Engineer: The target is ribonuclease H from the Rhizobium/Agrobacterium group, and the site is a helical patch with an adjoining loop. The binder is a 65-residue minibinder.

Target sequence: MTAALEIYTDGSYDPVAQLGSWAFVVFEAEQQFHAARGMETGLTNNAFEVMAVMNALLWLDAHAPGRTARLWTDSAHVVEGCHRWREIWRTNGWKRINPNSRARKRQIPDGALWRNVDRLLLRNPNVDISWCKGHAGIAGNDLADVLARNRTIA

Starting binder: MKYDFDFDEKELEKFFRDFKKYGEKNFVSVVKGMLGDPDDFTEEEMKELISYLREKYKKYKEENQ

Predicted complex (target, then binder):
Amino acid sequence: MTAALEIYTDGSYDPVAQLGSWAFVVFEAEQQFHAARGMETGLTNNAFEVMAVMNALLWLDAHAPGRTARLWTDSAHVVEGCHRWREIWRTNGWKRINPNSRARKRQIPDGALWRNVDRLLLRNPNVDISWCKGHAGIAGNDLADVLARNRTIA
Amino acid sequence: MKYDFDFDEKELEKFFRDFKKYGEKNFVSVVKGMLGDPDDFTEEEMKELISYLREKYKKYKEENQ
Repeated sequence: MTAALEIYTDGSYDPVAQLGSWAFVVFEAEQQFHAARGMETGLTNNAFEVMAVMNALLWLDAHAPGRTARLWTDSAHVVEGCHRWREIWRTNGWKRINPNSRARKRQIPDGALWRNVDRLLLRNPNVDISWCKGHAGIAGNDLADVLARNRTIA
Repeated sequence: MKYDFDFDEKELEKFFRDFKKYGEKNFVSVVKGMLGDPDDFTEEEMKELISYLREKYKKYKEENQ
């Protein structure tokens, strides 16, 4: 019997610099077990929130397959996507519906990221995506926020 | 009547056919997912879209039991 993992994710985006970052922190038995971060130019704030989740899931799929894990985010966008929207999108061929029938745009925003998240969640059914209140003194969330906000190469 | 939405009827019917498995109790969230990005719409537009789609779905259910 192994303890469930607690994983905190966060994304950060500076629209002036067009520079974003993602981070996740993994806890086992209330001790920090692993942490990672990365940076990328462009995109949007929501994309980096999703990217944090994708990278946490990539780590889990590679290093702790089959483990029970709770993945925390303070992004309602991430929670809605993981709980409901990815199934809607998958069922509809990864396209959205437009209230203007003549509009050609049907692509899901950040669709490539979401397809990866969907694949990883399907492979790892013991992962639960949960919401936590941001900036509310939750230690794991605060640490992920600090890691994501640090965009300097250090 | 304030907005004249023009959905492709085949796309909408396909979506409604599978709607029950997405969660009828979460109608607003499901519609937002269907539209892809709720930030593309003002709060007023989204309110009208939800109302319009509730009526279309109600009619769909009545016709397809």

How do they fit together?

Analyst: Every structure here, and every gain, loss or lack of change, is a computational estimate rather than a measurement. Binder F7, F15, M34, F41 and L49 gather around I97 and P99 in the target loop, while binder Y22 and V30 cover I88 on a target helix. Salt bridges join binder E11 to target R106 and binder D40 to target R96.

Engineer: With that as the working design, what does N26Y/G36D do in the binder's loops?

Analyst: The modelled interaction gets much weaker. Binder N26 originally hydrogen-bonds to target R84, and G36 lies just within reach of target W89, R96 and P109. The variant cannot be placed reliably, so there are no new contacts to show which mutation is responsible.

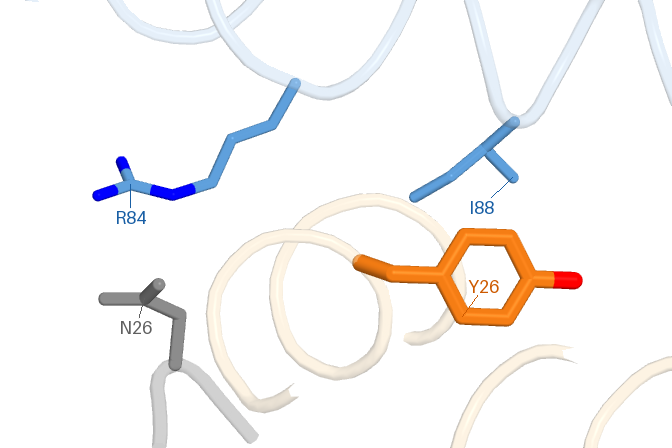
N26Y overlaid on the earlier pose near target R84 and I88, with the old side chain gray, the new one orange and target residues blue. Dashes in these pictures mark polar contacts in a single prediction; the description keeps to bonds found in a majority of the models.

Engineer: What about D18H/D39E?

Analyst: The modelled interaction strengthens, and this becomes the working design. In helix 1, D18 only grazes target T91, whereas H18 rests against target I88. Loop residue 39, previously without a steady partner, hydrogen-bonds to target N46. Removing a charge beside isoleucine may help, as may glutamate's longer reach, but their contributions cannot be separated.

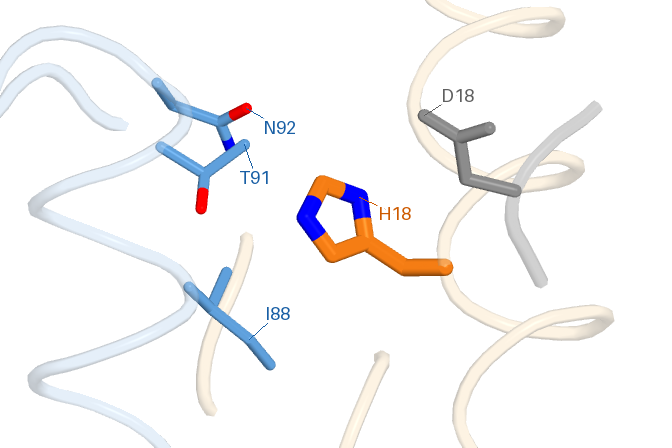
D18H near target I88, T91 and N92, with the old binder overlaid on the new pose.

Engineer: And H18V/V30H, in helices 1 and 2?

Analyst: That gives a much weaker modelled interaction. Both positions still touch target I88, and H30 also reaches target R84, but binder Y22 loses its packing against both and N26 its hydrogen bond to R84. A larger, polar residue at 30 may disturb its neighbours, though H18V could contribute.

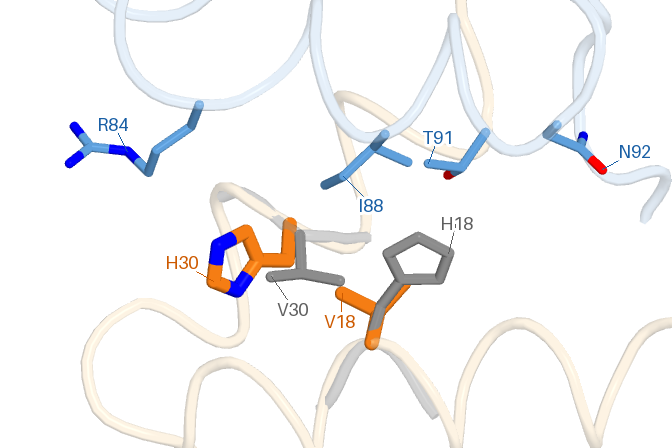
H18V/V30H with target R84, I88, T91 and N92.

Engineer: How does D4N/L35M fare?

Analyst: The modelled interaction weakens. Loop position 4 stays marginal to target P99. In helix 2, M35 keeps leucine's backbone hydrogen bond to target R96 and its contact with P99, and adds target I97. These contacts do not explain the decline.

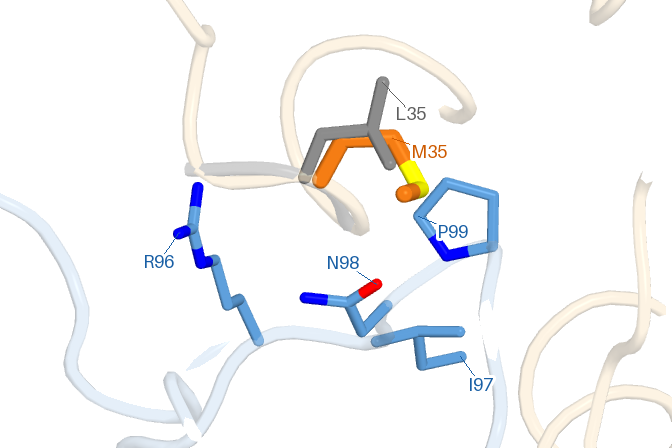
L35M with target R96, I97, N98 and P99.

Engineer: What happens with G33W/E39H?

Analyst: The modelled interaction is far weaker, and no dependable pose emerges. In the working design, G33 in helix 2 hydrogen-bonds through its backbone to target W89, and E39 engages target N46. Such a close backbone approach may leave no room for tryptophan, although E39H clouds that reading.

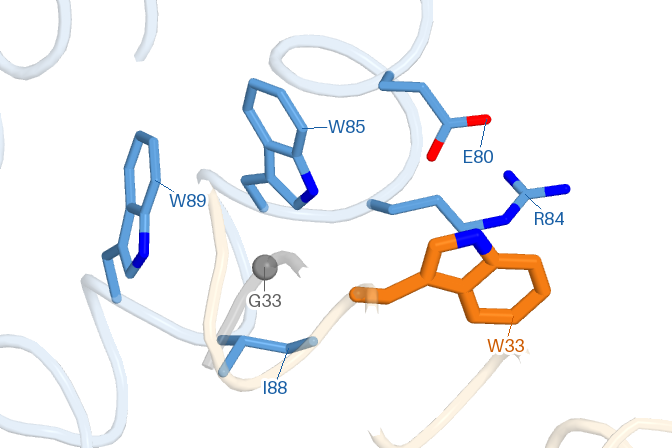
G33W with target E80, R84, W85, I88 and W89.

Engineer: And with D6S/G33N?

Analyst: Again the modelled interaction weakens sharply, with no trustworthy placement. Loop residue D6 had been lying against target S101, so its replacement may matter. Still, both variants that replace G33 fare alike, suggesting that even a modest side chain there is too much.

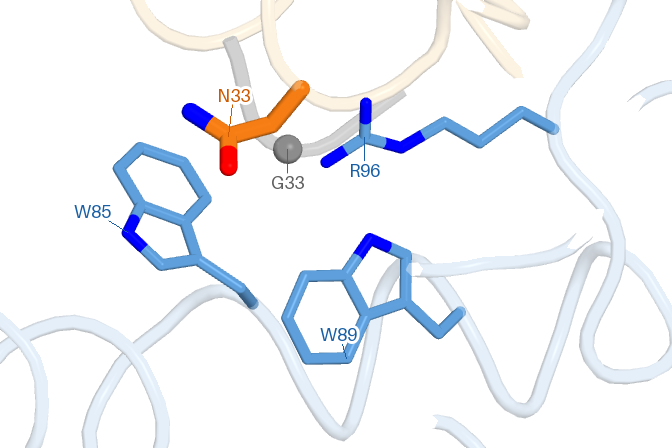
G33N with target W85, W89 and R96.

Engineer: What does F7W/F15W do?

Analyst: It makes the modelled interaction weaker. Loop residue 7 gives up target I97 and gains hydrogen bonds to the backbone of target N98 and P99, while position 15 in helix 1 stays on I97. Binder E11 also loses I97, and D37 loses target H77. The larger rings may shift the fit.

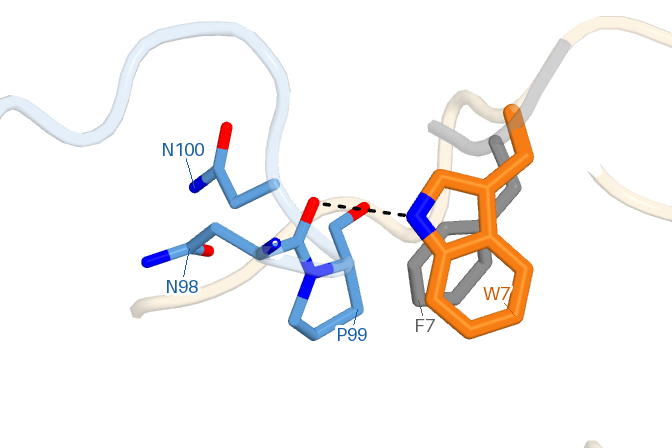
F7W near target N98, P99 and N100, with the old binder overlaid on the new pose.

Engineer: How about F5V/L35V?

Analyst: A weaker modelled interaction results. Loop position 5 hardly meets target P99 either way. V35, however, lacks leucine's packing against P99 and its backbone hydrogen bond to target R96. Valine is shorter and less suited to a helix, which may account for that.

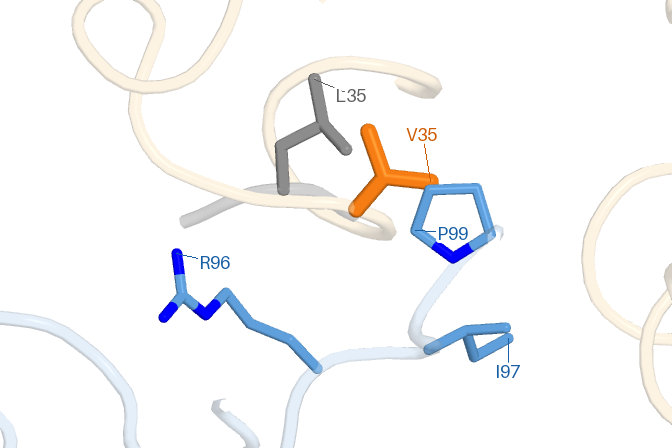
L35V with target R96, I97 and P99.

Engineer: What comes of N26Y/D37G?

Analyst: The modelled interaction gets stronger, so both mutations join D18H/D39E in the working design. Y26 lies against target R84 without asparagine's hydrogen bond, and loop residue G37 gives up aspartate's contacts with target H77. Elsewhere, binder D6 regains backbone hydrogen bonds to target P99 and S101.

An aromatic ring suits arginine's flat charged group, and glycine may let the loop relax, but neither effect is isolated. Since N26Y is accepted here, G36D becomes the likelier cause of the drop with N26Y/G36D.

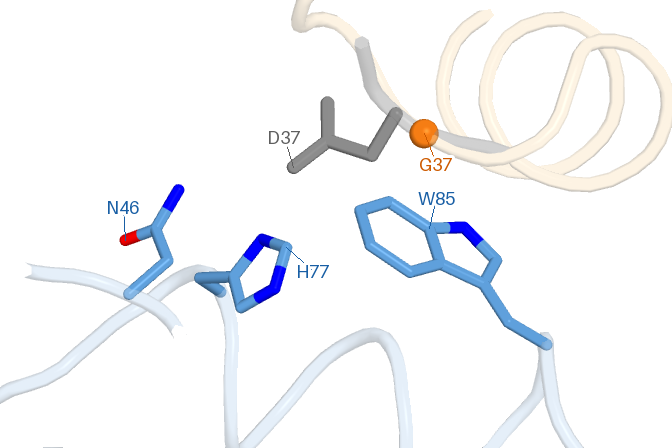
D37G with target N46, H77 and W85.

Engineer: From there, what does D8E/H18L do?

Analyst: It weakens the modelled interaction. Loop position 8 loses only a glancing contact with target S101. H18 in this working design both touches target I88 and hydrogen-bonds to target T91, and leucine retains just the I88 contact. Histidine's polar ring may therefore be useful.

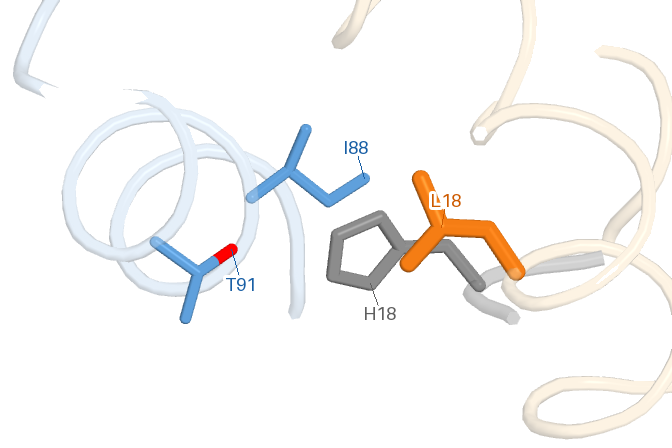
H18L with target I88 and T91.

Engineer: And E11D/K21Y, both in helix 1?

Analyst: The modelled interaction is about the same, so neither is kept. D11 preserves the contact with target I97 and the salt bridge to target R106. Y21 forfeits lysine's salt bridge to target E87, which seems dispensable or offset by new packing elsewhere.

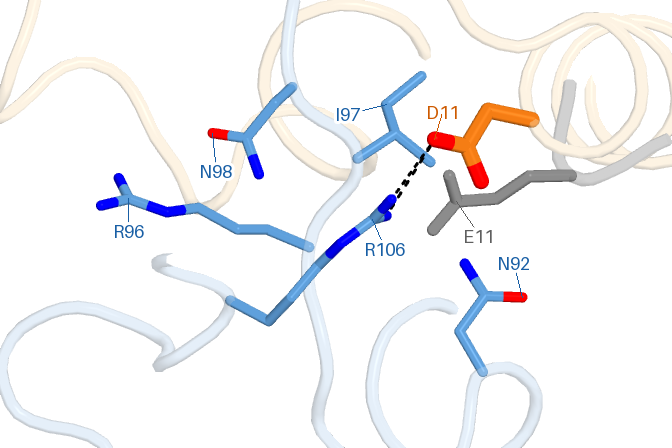
E11D with target N92, R96, I97, N98 and R106.

Engineer: What is the effect of H18F/L35E?

Analyst: The modelled interaction comes out weaker. F18 spreads over target E87, I88 and T91 but cannot make histidine's hydrogen bond. E35 loses the backbone bond to target R96 and forms no salt bridge with it, despite their opposite charges. Either mutation could be responsible.

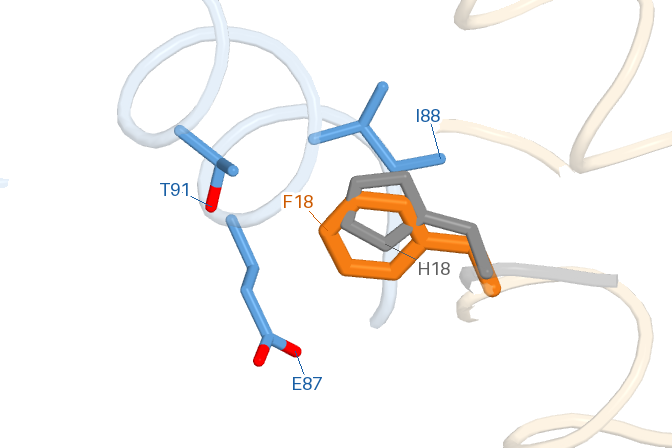
H18F with target E87, I88 and T91.

Engineer: How does G36E/E39Q turn out?

Analyst: Its modelled interaction is much weaker. E36 presses against target W89, I108 and P109, which glycine only skims, and Q39 loses the hydrogen bond to target N46. A carboxylate among nonpolar groups is probably costly, an inference that also fits G36D.

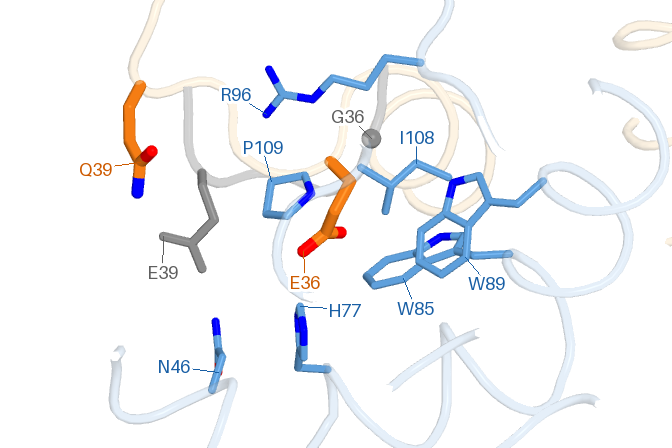
G36E/E39Q with target N46, W89, R96, I108 and P109 among the surrounding residues.

Engineer: What about Y26D/L35W?

Analyst: The modelled interaction weakens greatly. D26 adds a salt bridge to target R84, and W35 keeps the backbone bond to target R96 while leaning against that residue. However, binder S29 loses its hold on R84, and F15 loses target N92. The new contacts may come at the expense of more useful ones.

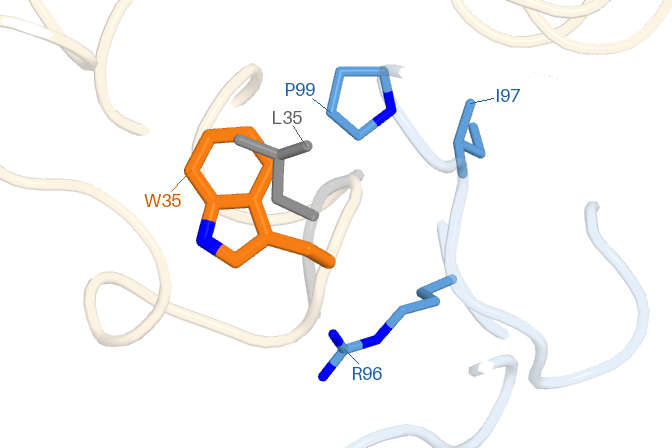
L35W with target R96, I97 and P99.

Engineer: And E11Y/Y26I?

Analyst: This variant has a far weaker modelled interaction. Y11 merely brushes target I97 and R106, where glutamate supplied packing and a salt bridge. I26 still meets target R84, but without an aromatic face, and binder L35 loses its bond to target R96. The cost may be shared.

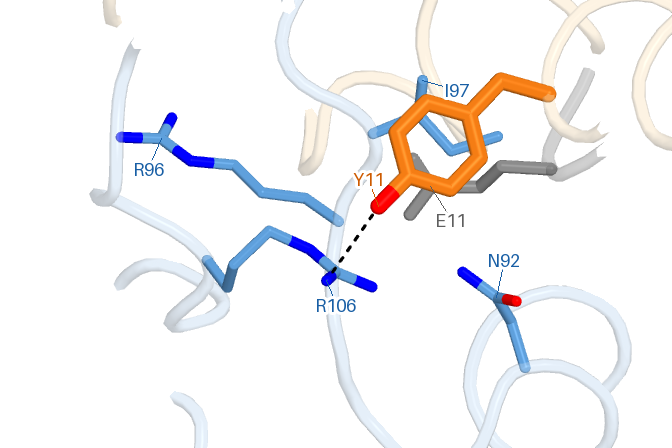
E11Y with target N92, R96, I97 and R106.

Engineer: What follows from F15M/L49I?

Analyst: The modelled interaction holds roughly steady, and the working design stays. M15 keeps target I97 but loses I88 and N92, while I49 in helix 3 draws back from target P99. Binder Y22 and M34 pick up I88, perhaps compensating.

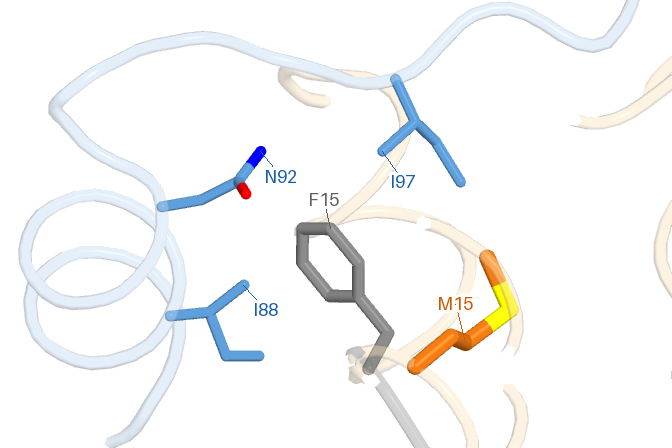
F15M with target I88, N92 and I97.

Engineer: And from F15M/E39D?

Analyst: There is little change in the modelled interaction, and neither mutation is carried forward. M15 again keeps only target I97, and D39 lets go of target N46. That hydrogen bond thus looks optional here, which points further toward G36E as the problem in G36E/E39Q.

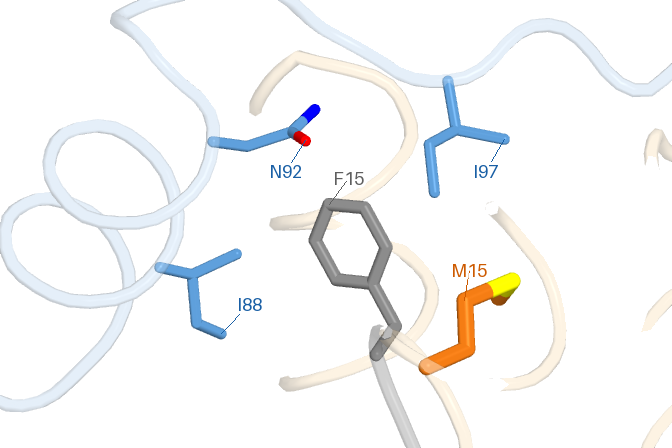
F15M beside target I88, N92 and I97.

Engineer: What does D6N/D8N do?

Analyst: It leaves the modelled interaction essentially level and is not adopted. N6 keeps the backbone pairing with target P99 but loses the bonds to target S101, and N8 has no stable partner. Binder E11 also loses its salt bridge to target R106, so that loss alone is unlikely to explain E11Y/Y26I.

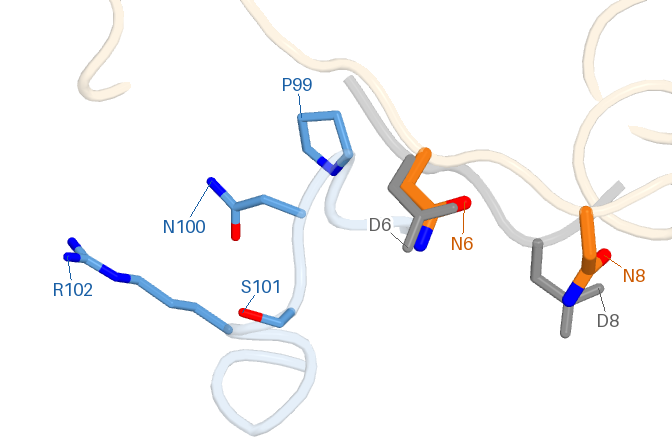
D6N/D8N with target P99, N100, S101 and R102.

Engineer: How does E11Y/L35W fare?

Analyst: The modelled interaction gets weaker. Y11 keeps target I97 but has no salt bridge to target R106. W35 touches target P99, and its backbone bond moves from target R96 to R106. Binder F7 and F15 both lose some packing, suggesting that the added bulk unsettles the fit.

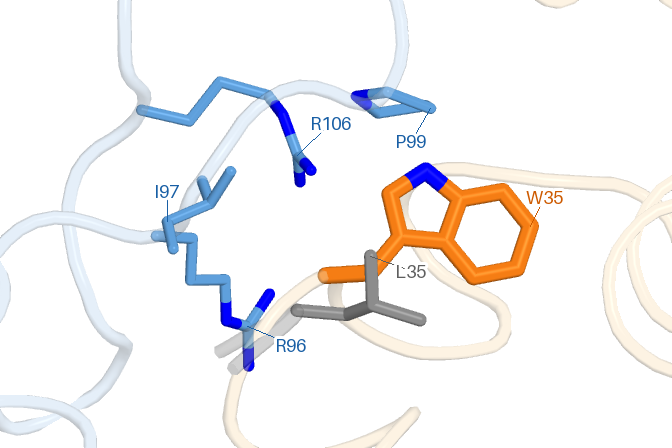
L35W with target R96, I97, P99 and R106.

Engineer: Which design comes out best overall?

Analyst: The one carrying D18H/N26Y/D37G/D39E. Its modelled interaction is stronger than the starting binder's, and its interface is confidently predicted.

Final sequence: MKYDFDFDEKELEKFFRHFKKYGEKYFVSVVKGMLGGPEDFTEEEMKELISYLREKYKKYKEENQ

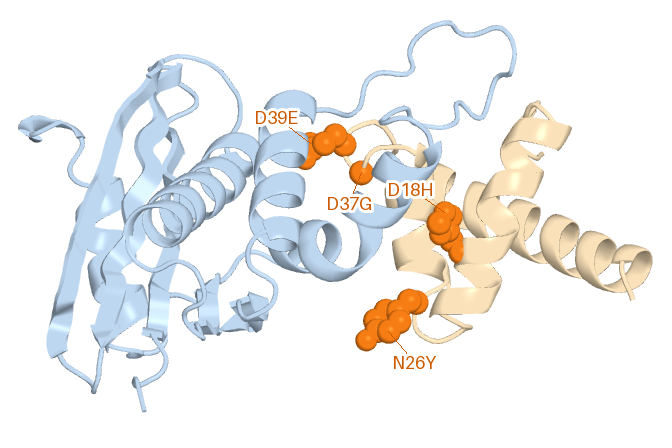
The whole final complex, with the target pale blue, the binder pale orange and side chains that differ from the start as orange spheres.

Engineer: So what does this target want from a binder?

Analyst: The predictions favor nonpolar cover for target I97 and P99, supplied by binder F7, F15, M34, F41 and L49, and for target I88, supplied by F15, H18 and V30. Methionine is tolerated at 15 and isoleucine at 49. Backbone hydrogen bonds from binder G33, M34 and L35 hold helix 2 close to target W89, I97 and R96.

Around that core, they favor histidine at 18 for packing plus a bond to target T91, tyrosine at 26 against target R84, and an acidic residue at 11 near target R106. Binder S29 adds hydrogen bonds to target E80, R84 and W85. Glycine at 37 and glutamate at 39 accompany predicted gains, though aspartate also serves at 39, and the charges at 6, 8 and 21 appear optional.

The predictions disfavor replacing G33, putting an acid at 36, or exchanging L35 for any residue tried. Variants with histidine at 30, tyrosine at 11, nonpolar residues at 18 or tryptophans at 7 and 15 also have weaker modelled interactions. Because the mutations come in pairs, these preferences are inferences, but they point toward keeping glycine where the binder approaches closely and avoiding bulk that displaces neighbouring contacts.